The target is a DNA-binding MarR family transcriptional regulator from Bacillota.

Target sequence: MEGFFQNYLRLYRSLITSLNELMSIYQLSYSLWQVIFYIKNYGPSTLVDISNYYNVEKPTITRRVHRLEELQFVVQIPGKDRREKIIQLTELGEQIYKECRTKITNLETNVMEGLSKEEQIITYQTLPKIQNNIMKREDSKSE

Starting minibinder sequence: QSLDQFADELDDLLEQEAAFAAFNPELREEVRQLQRELYAIARPAGSGESEAQIRARLREIHRRAQRIMRRIDRAIERQ

The two are predicted to dock like this:
Amino acid sequence: MEGFFQNYLRLYRSLITSLNELMSIYQLSYSLWQVIFYIKNYGPSTLVDISNYYNVEKPTITRRVHRLEELQFVVQIPGKDRREKIIQLTELGEQIYKECRTKITNLETNVMEGLSKEEQIITYQTLPKIQNNIMKREDSKSE
Amino acid sequence: QSLDQFADELDDLLEQEAAFAAFNPELREEVRQLQRELYAIARPAGSGESEAQIRARLREIHRRAQRIMRRIDRAIERQ
Repeated sequence: MEGFFQNYLRLYRSLITSLNELMSIYQLSYSLWQVIFYIKNYGPSTLVDISNYYNVEKPTITRRVHRLEELQFVVQIPGKDRREKIIQLTELGEQIYKECRTKITNLETNVMEGLSKEEQIITYQTLPKIQNNIMKREDSKSE
Repeated sequence: QSLDQFADELDDLLEQEAAFAAFNPELREEVRQLQRELYAIARPAGSGESEAQIRARLREIHRRAQRIMRRIDRAIERQ
């Protein structure tokens, strides 16, 4: 297989560049977007929840959340039964998510232009299989 | 370029490197160390450092991240 990882790296960098350009209007980056995306899809969350999901160390997630708070896209509220804080989207954060989601969806459509439905289905099915092969050794133990 | 924007761009770069370093424990740990250093620089106000000092530290992290990316690229090409 000629250059799979090299081709993947080129594709990934191109996608991240395009996503960052879309998000720059809102002072967002792809890494900041990931936090908003998580909270939108899984609801109010702790730093540990987000850290575990992305497999990113908690201090890094802490920085991203602080940046989002400065932008007023999230707030931290008291948890019910614990001292830890729950991170939640603000009304502005919800609006920004909706606008960014629309632009991202348009980009996804555009990058698939010219591919047959079969090619798109094969691509969509193959990438998660490759990801799973990468991650399988990390899940050797029961969760 | 604001310091916050520069730090956000470095955060994105290090996240990309972490994804590609997943198969190499030594590279993965080097990337995690840079992520920790970035966090220490971007901590809340009150650090006492000037904007120029912070920018110089961010540039140093950037140079080290670029060296890691070249090592990742070479490792991938040898596969």

All structures here were computed, and each gain or loss in binding is a model's prediction rather than a measurement.

## Round 1

Glutamate in place of Asp8 and valine in place of Phe20, both in the binder's first helix, gave a large predicted loss against the starting design, the initial reference. Asp8 had formed salt bridges with target Arg63 and Arg67, while Phe20 had rested against target Tyr8, Leu9 and Tyr12. The variant could not be placed reliably, leaving it unclear whether the longer acid or the smaller hydrophobic group mattered more.

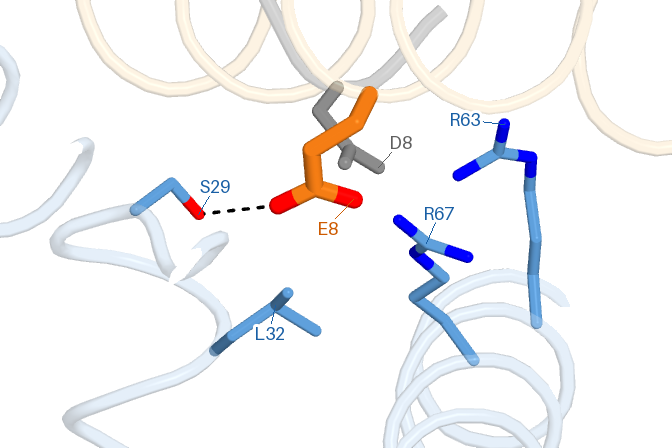
Glutamate in place of Asp8 near target Arg63 and Arg67, with the old side chain gray, the new one orange and target residues blue. Here and below, any dashes link polar atoms that lie close in one sampled model; a bond that most other predictions lack is treated as absent in the text.

## Round 2

Serine in place of Asp12 (first helix) and tryptophan in place of Met69 (third helix) brought a predicted loss. Serine kept hydrogen bonds to target Asn20 and the backbone of target Ser31, but lost the bond to that residue's side chain, perhaps for lack of reach. Tryptophan lay against target Arg13, as methionine had. Elsewhere, binder Arg32 left target Glu57.

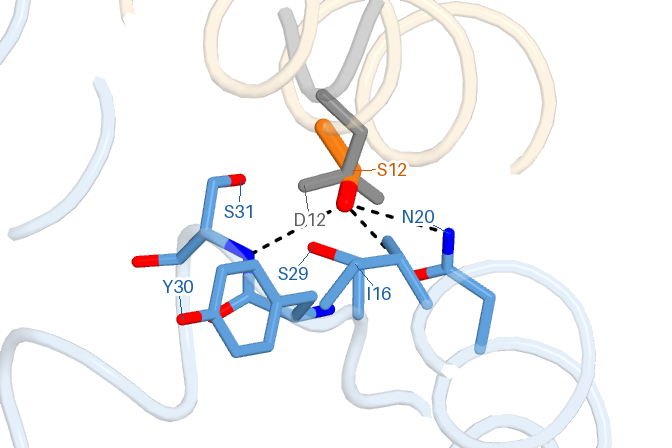
Serine in place of Asp12, with target Asn20, Ser29 and Ser31.

## Round 3

With alanine in place of Arg36 (second helix) and leucine in place of Ile76 (third helix), predicted binding fell. Alanine could not maintain the salt bridge to target Glu57, and leucine touched target Gln6 where isoleucine had touched Phe5. Binder Arg32 and Tyr39 also lost contact with target Glu57 and Thr62, respectively, suggesting a loosened second helix.

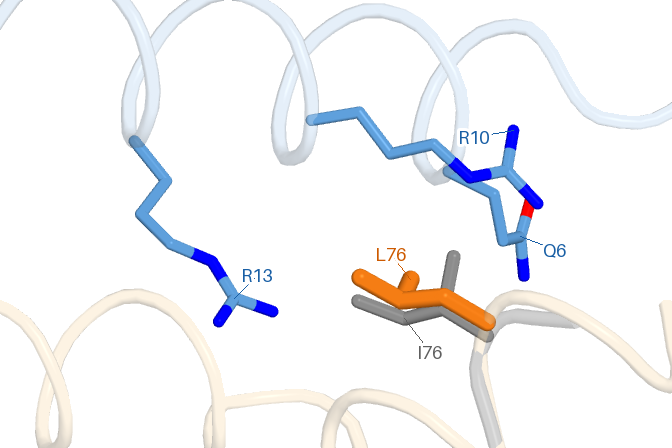
Leucine in place of Ile76 near target Gln6, Arg10 and Arg13, with the old binder overlaid on the new pose.

## Round 4

Alanine in place of Asp8 and histidine in place of Arg36 produced a large predicted loss. No dependable complex emerged. Both substitutions removed a charge used in salt bridging: the acid facing target Arg63 and Arg67, and the base facing target Glu57, for which the shorter, mostly neutral histidine is a poor stand-in.

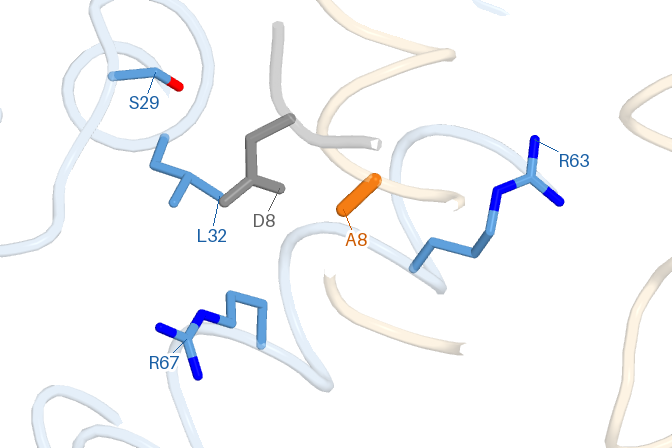
Alanine in place of Asp8, with target Leu32, Arg63 and Arg67.

## Round 5

Glutamine in place of Asp11 (first helix) and lysine in place of Ala42 (second helix) led to a large predicted loss. Asp11 had paired with target Arg63 and Arg64, and Ala42 had sat against the same Arg63. The new pose was too uncertain to read, but removing an acid and adding a base beside these arginines may have spoiled the charge match.

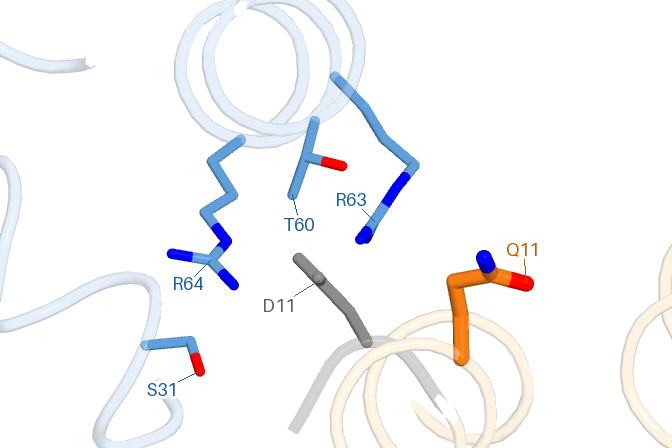
Glutamine in place of Asp11, with target Thr60, Arg63 and Arg64.

## Round 6

Proline in place of Glu15 and phenylalanine in place of Gln16, neighbors in the first helix, also gave a large predicted loss. Glu15 had formed a salt bridge with target Arg64, and Gln16 had lain against target Tyr12 and Ile16. Proline lacks the charge and disrupts helices, and phenylalanine may have been too bulky, but without a trustworthy pose neither explanation could be checked.

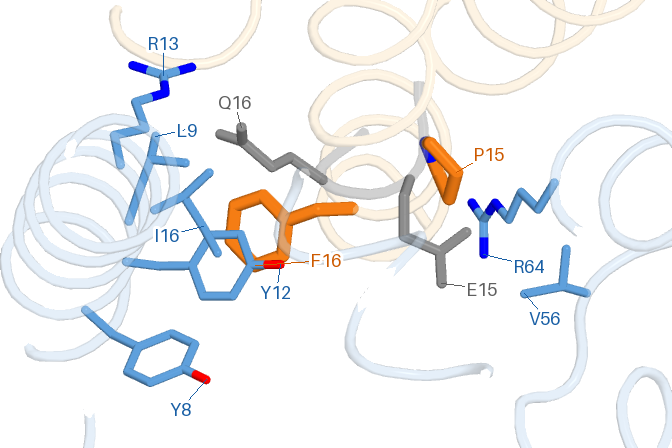
Proline in place of Glu15 and phenylalanine in place of Gln16, with target Tyr12, Ile16 and Arg64.

## Round 7

Lysine in place of Arg36 and glutamate in place of Met69 resulted in a predicted loss. Despite its positive charge, lysine made no lasting contact with target Glu57, and binder Arg32 lost its contact there too. Glutamate only grazed target Arg13, where methionine had packed. Complementary charges alone did not secure either salt bridge.

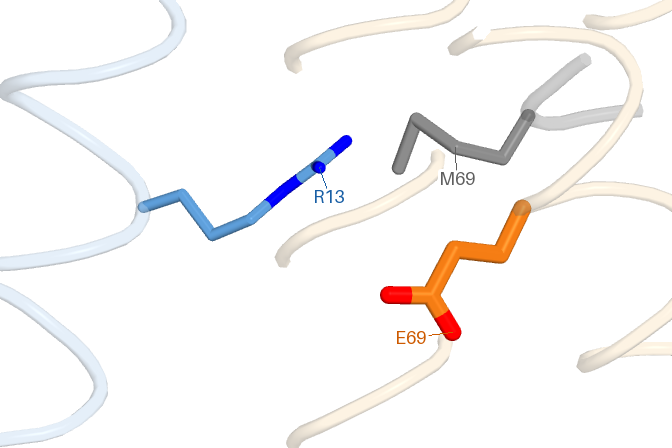
Glutamate in place of Met69, with target Arg13.

## Round 8

Serine in place of Ala42, in the second helix, gave a predicted gain and became the reference. It kept alanine's packing against target Arg63 and added a hydrogen bond, as a small hydroxyl group can with little crowding. Binder Asp12 also gained contact with target Ser29, binder Phe20 with target Arg13, and binder Arg32 with the backbone of target Asn55. The benefit may therefore have come from better seating overall.

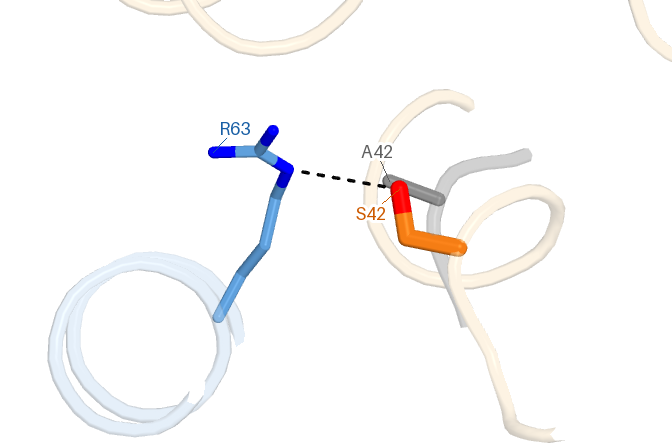
Serine in place of Ala42, with target Arg63.

## Round 9

Aspartate in place of Glu15 and valine in place of Ala19, both in the first helix, produced a predicted gain, and both were carried forward. The shorter acid preserved the salt bridge to target Arg64 and now also touched target Ser31. Valine met target Tyr12 as alanine had, offering the ring more nonpolar surface. Either could have contributed.

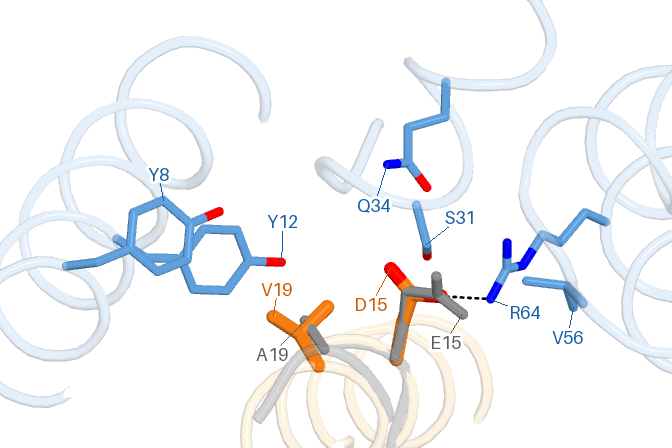
Aspartate in place of Glu15 and valine in place of Ala19, with target Tyr12, Ser31 and Arg64.

## Round 10

With valine in place of Leu10 and leucine in place of Phe20, again in the first helix, predicted binding rose, making this the reference. Binder position 10 had no persistent target contact before or after. Leucine took over phenylalanine's packing against target Leu9, Tyr12 and Arg13, while binder Tyr39 lost a contact with target Arg63. These contacts did not explain the gain, though they suggested that the patch needed no aromatic partner.

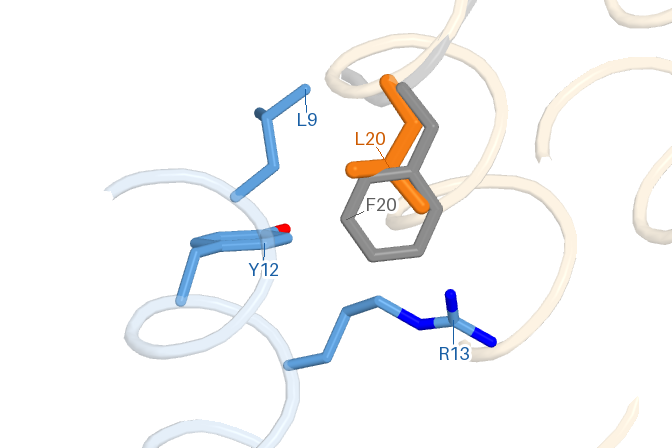
Leucine in place of Phe20, with target Leu9, Tyr12 and Arg13.

## Round 11

Serine in place of Gln16 and histidine in place of Arg32 (second helix) brought a predicted loss. Serine still touched target Tyr12 but no longer reached target Ile16. Histidine stayed against target Glu57 without arginine's hydrogen bonds to target Asn55, and binder Asp15 slipped off target Ser31. Both replacements were probably too short to do the original jobs.

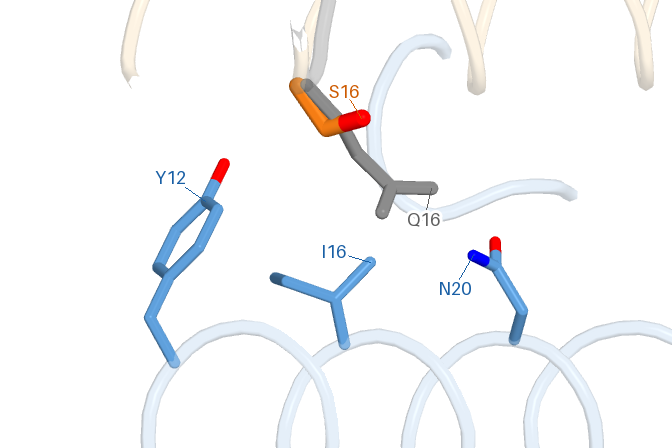
Serine in place of Gln16, with target Tyr12, Ile16 and Asn20.

## Round 12

Serine in place of Asp4, early in the first helix, left predicted binding about level, and the reference stood. Serine still touched target Arg67. It gave up the salt bridge to that residue but also removed a negative charge near target Glu70, so the effects may have canceled.

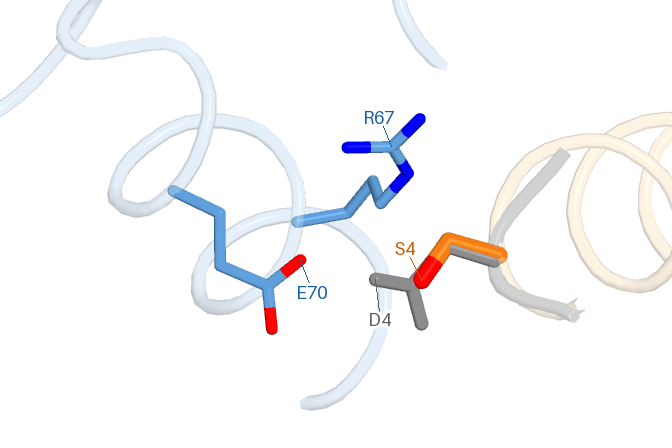
Serine in place of Asp4, with target Arg67 and Glu70.

## Round 13

Proline in place of Leu3 (first helix) and leucine in place of Pro44 (a loop) made little predicted difference and were not kept. Neither position engaged the target steadily in either form. Binder Ser42 lost its hydrogen bond to target Arg63, hinting that this bond alone did not account for the gain in round 8.

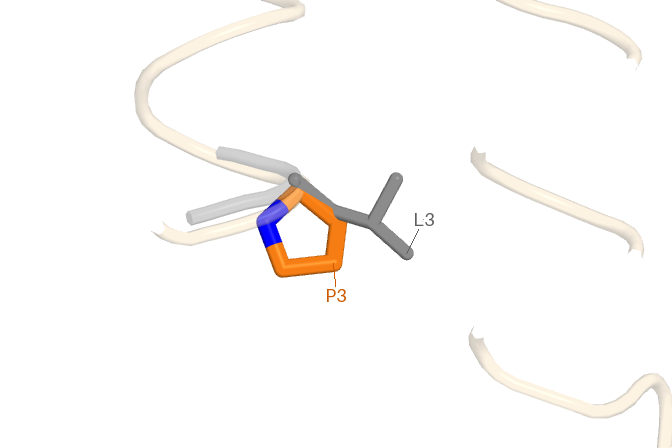
Proline in place of Leu3, with no target residue close enough to be drawn.

## Round 14

Serine in place of Asp4 with glutamine in place of Glu17 (first helix) yielded neither a predicted gain nor a loss, so the reference remained. Serine again touched target Arg67 without a salt bridge, and binder position 17 stayed out of steady contact, charged or not.

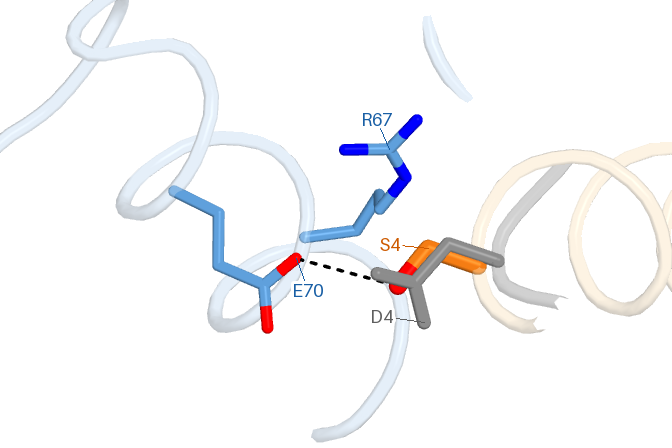
Serine in place of Asp4, with target Arg67 and Glu70.

## Round 15

Phenylalanine in place of Asp8 caused a large predicted loss. The ring lay against target Leu32 and Arg67, but the salt bridges to target Arg63 and Arg67 were gone. Binder Asp4 also lost target Arg67, and binder Asp12 its hydrogen bond to target Asn20. New contacts from binder Asp11 and Tyr39 did not compensate. This lone substitution suggested that a compact acid here anchored the surrounding polar network, consistent with rounds 1 and 4.

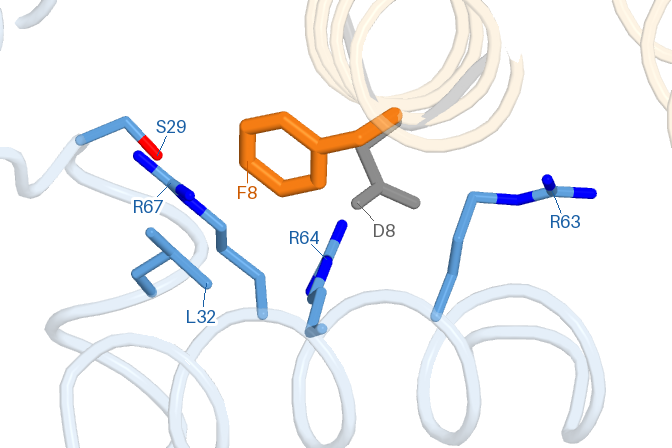
Phenylalanine in place of Asp8 near target Leu32, Arg63 and Arg67, with the old binder overlaid on the new pose.

## Round 16

Serine in place of Asp4 with arginine in place of Gln66 (third helix) left the prediction essentially unchanged, and neither was retained. Serine behaved as before at target Arg67, while the new arginine, like the glutamine, found no stable partner on the target.

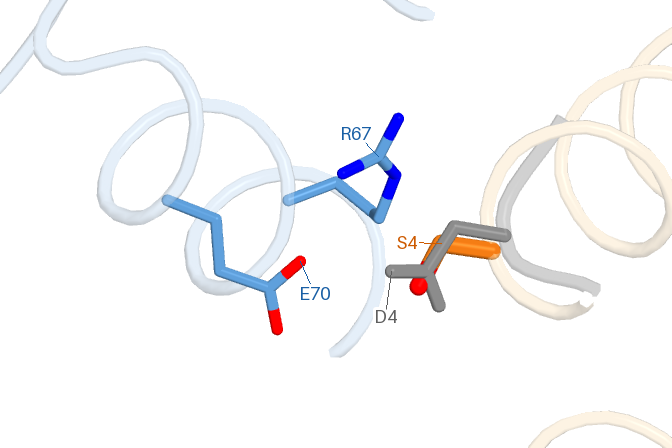
Serine in place of Asp4, with target Arg67 and Glu70.

## Round 17

Serine in place of Asp12 and asparagine in place of Arg32 gave a predicted loss. Serine bonded to target Asn20 but lost target Ser29 and Ser31. Asparagine gave up the hydrogen bonds to target Asn55 and scarcely reached target Glu57. As in rounds 2 and 11, smaller residues seemed unable to sustain these contacts.

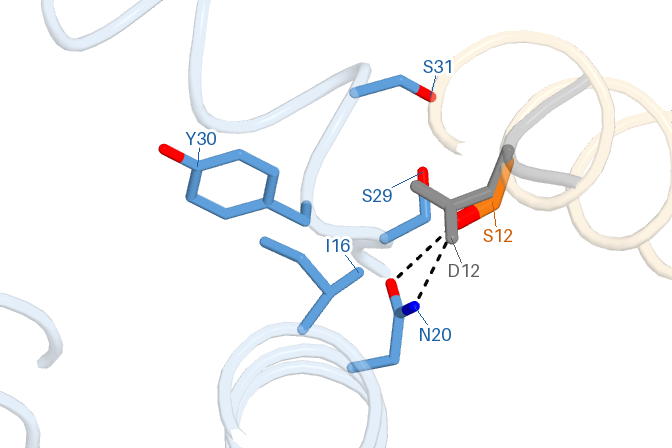
Serine in place of Asp12, with target Asn20, Ser29 and Ser31.

## The final design

The best design was the reference from round 10, carrying Val10, Asp15, Val19, Leu20 and Ser42. It had a confidently modelled interface and a large predicted gain over the start.

Final sequence: QSLDQFADEVDDLLDQEAVLAAFNPELREEVRQLQRELYAISRPAGSGESEAQIRARLREIHRRAQRIMRRIDRAIERQ

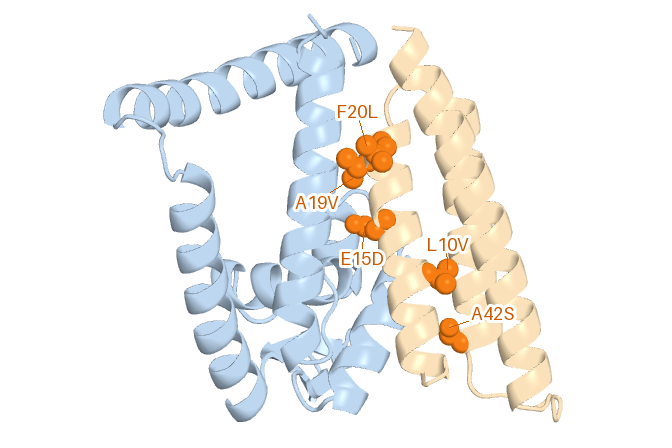
The final complex, with the target pale blue, the binder pale orange and side chains that differ from the start as orange spheres.

The predictions favored acids at binder positions 8, 11 and 15, facing the target's basic cluster of Arg63, Arg64 and Arg67, and a small serine at binder position 42 beside target Arg63. The evidence was most direct for Asp8 and Ser42, the only ones among these changed alone. Binder Asp4, at the cluster's edge, was replaceable by serine.

Around target Leu9, Tyr12 and Ile16, the favored design used medium-sized aliphatic residues at binder positions 19 and 20 and the reach of binder Gln16. It also kept binder Asp12 for hydrogen bonds to target Asn20 and Ser31, and the long binder Arg32 and Arg36 for the target loop bearing Asn55 and Glu57.

The predictions argued against replacing Asp8 with an aromatic residue. With less certainty, because the substitutions came in pairs, they also disfavored lengthening or removing that acid, adding positive charge beside the target's arginines, putting proline in the middle of the first helix, and shortening the binder's polar side chains at positions 12, 16, 32 and 36.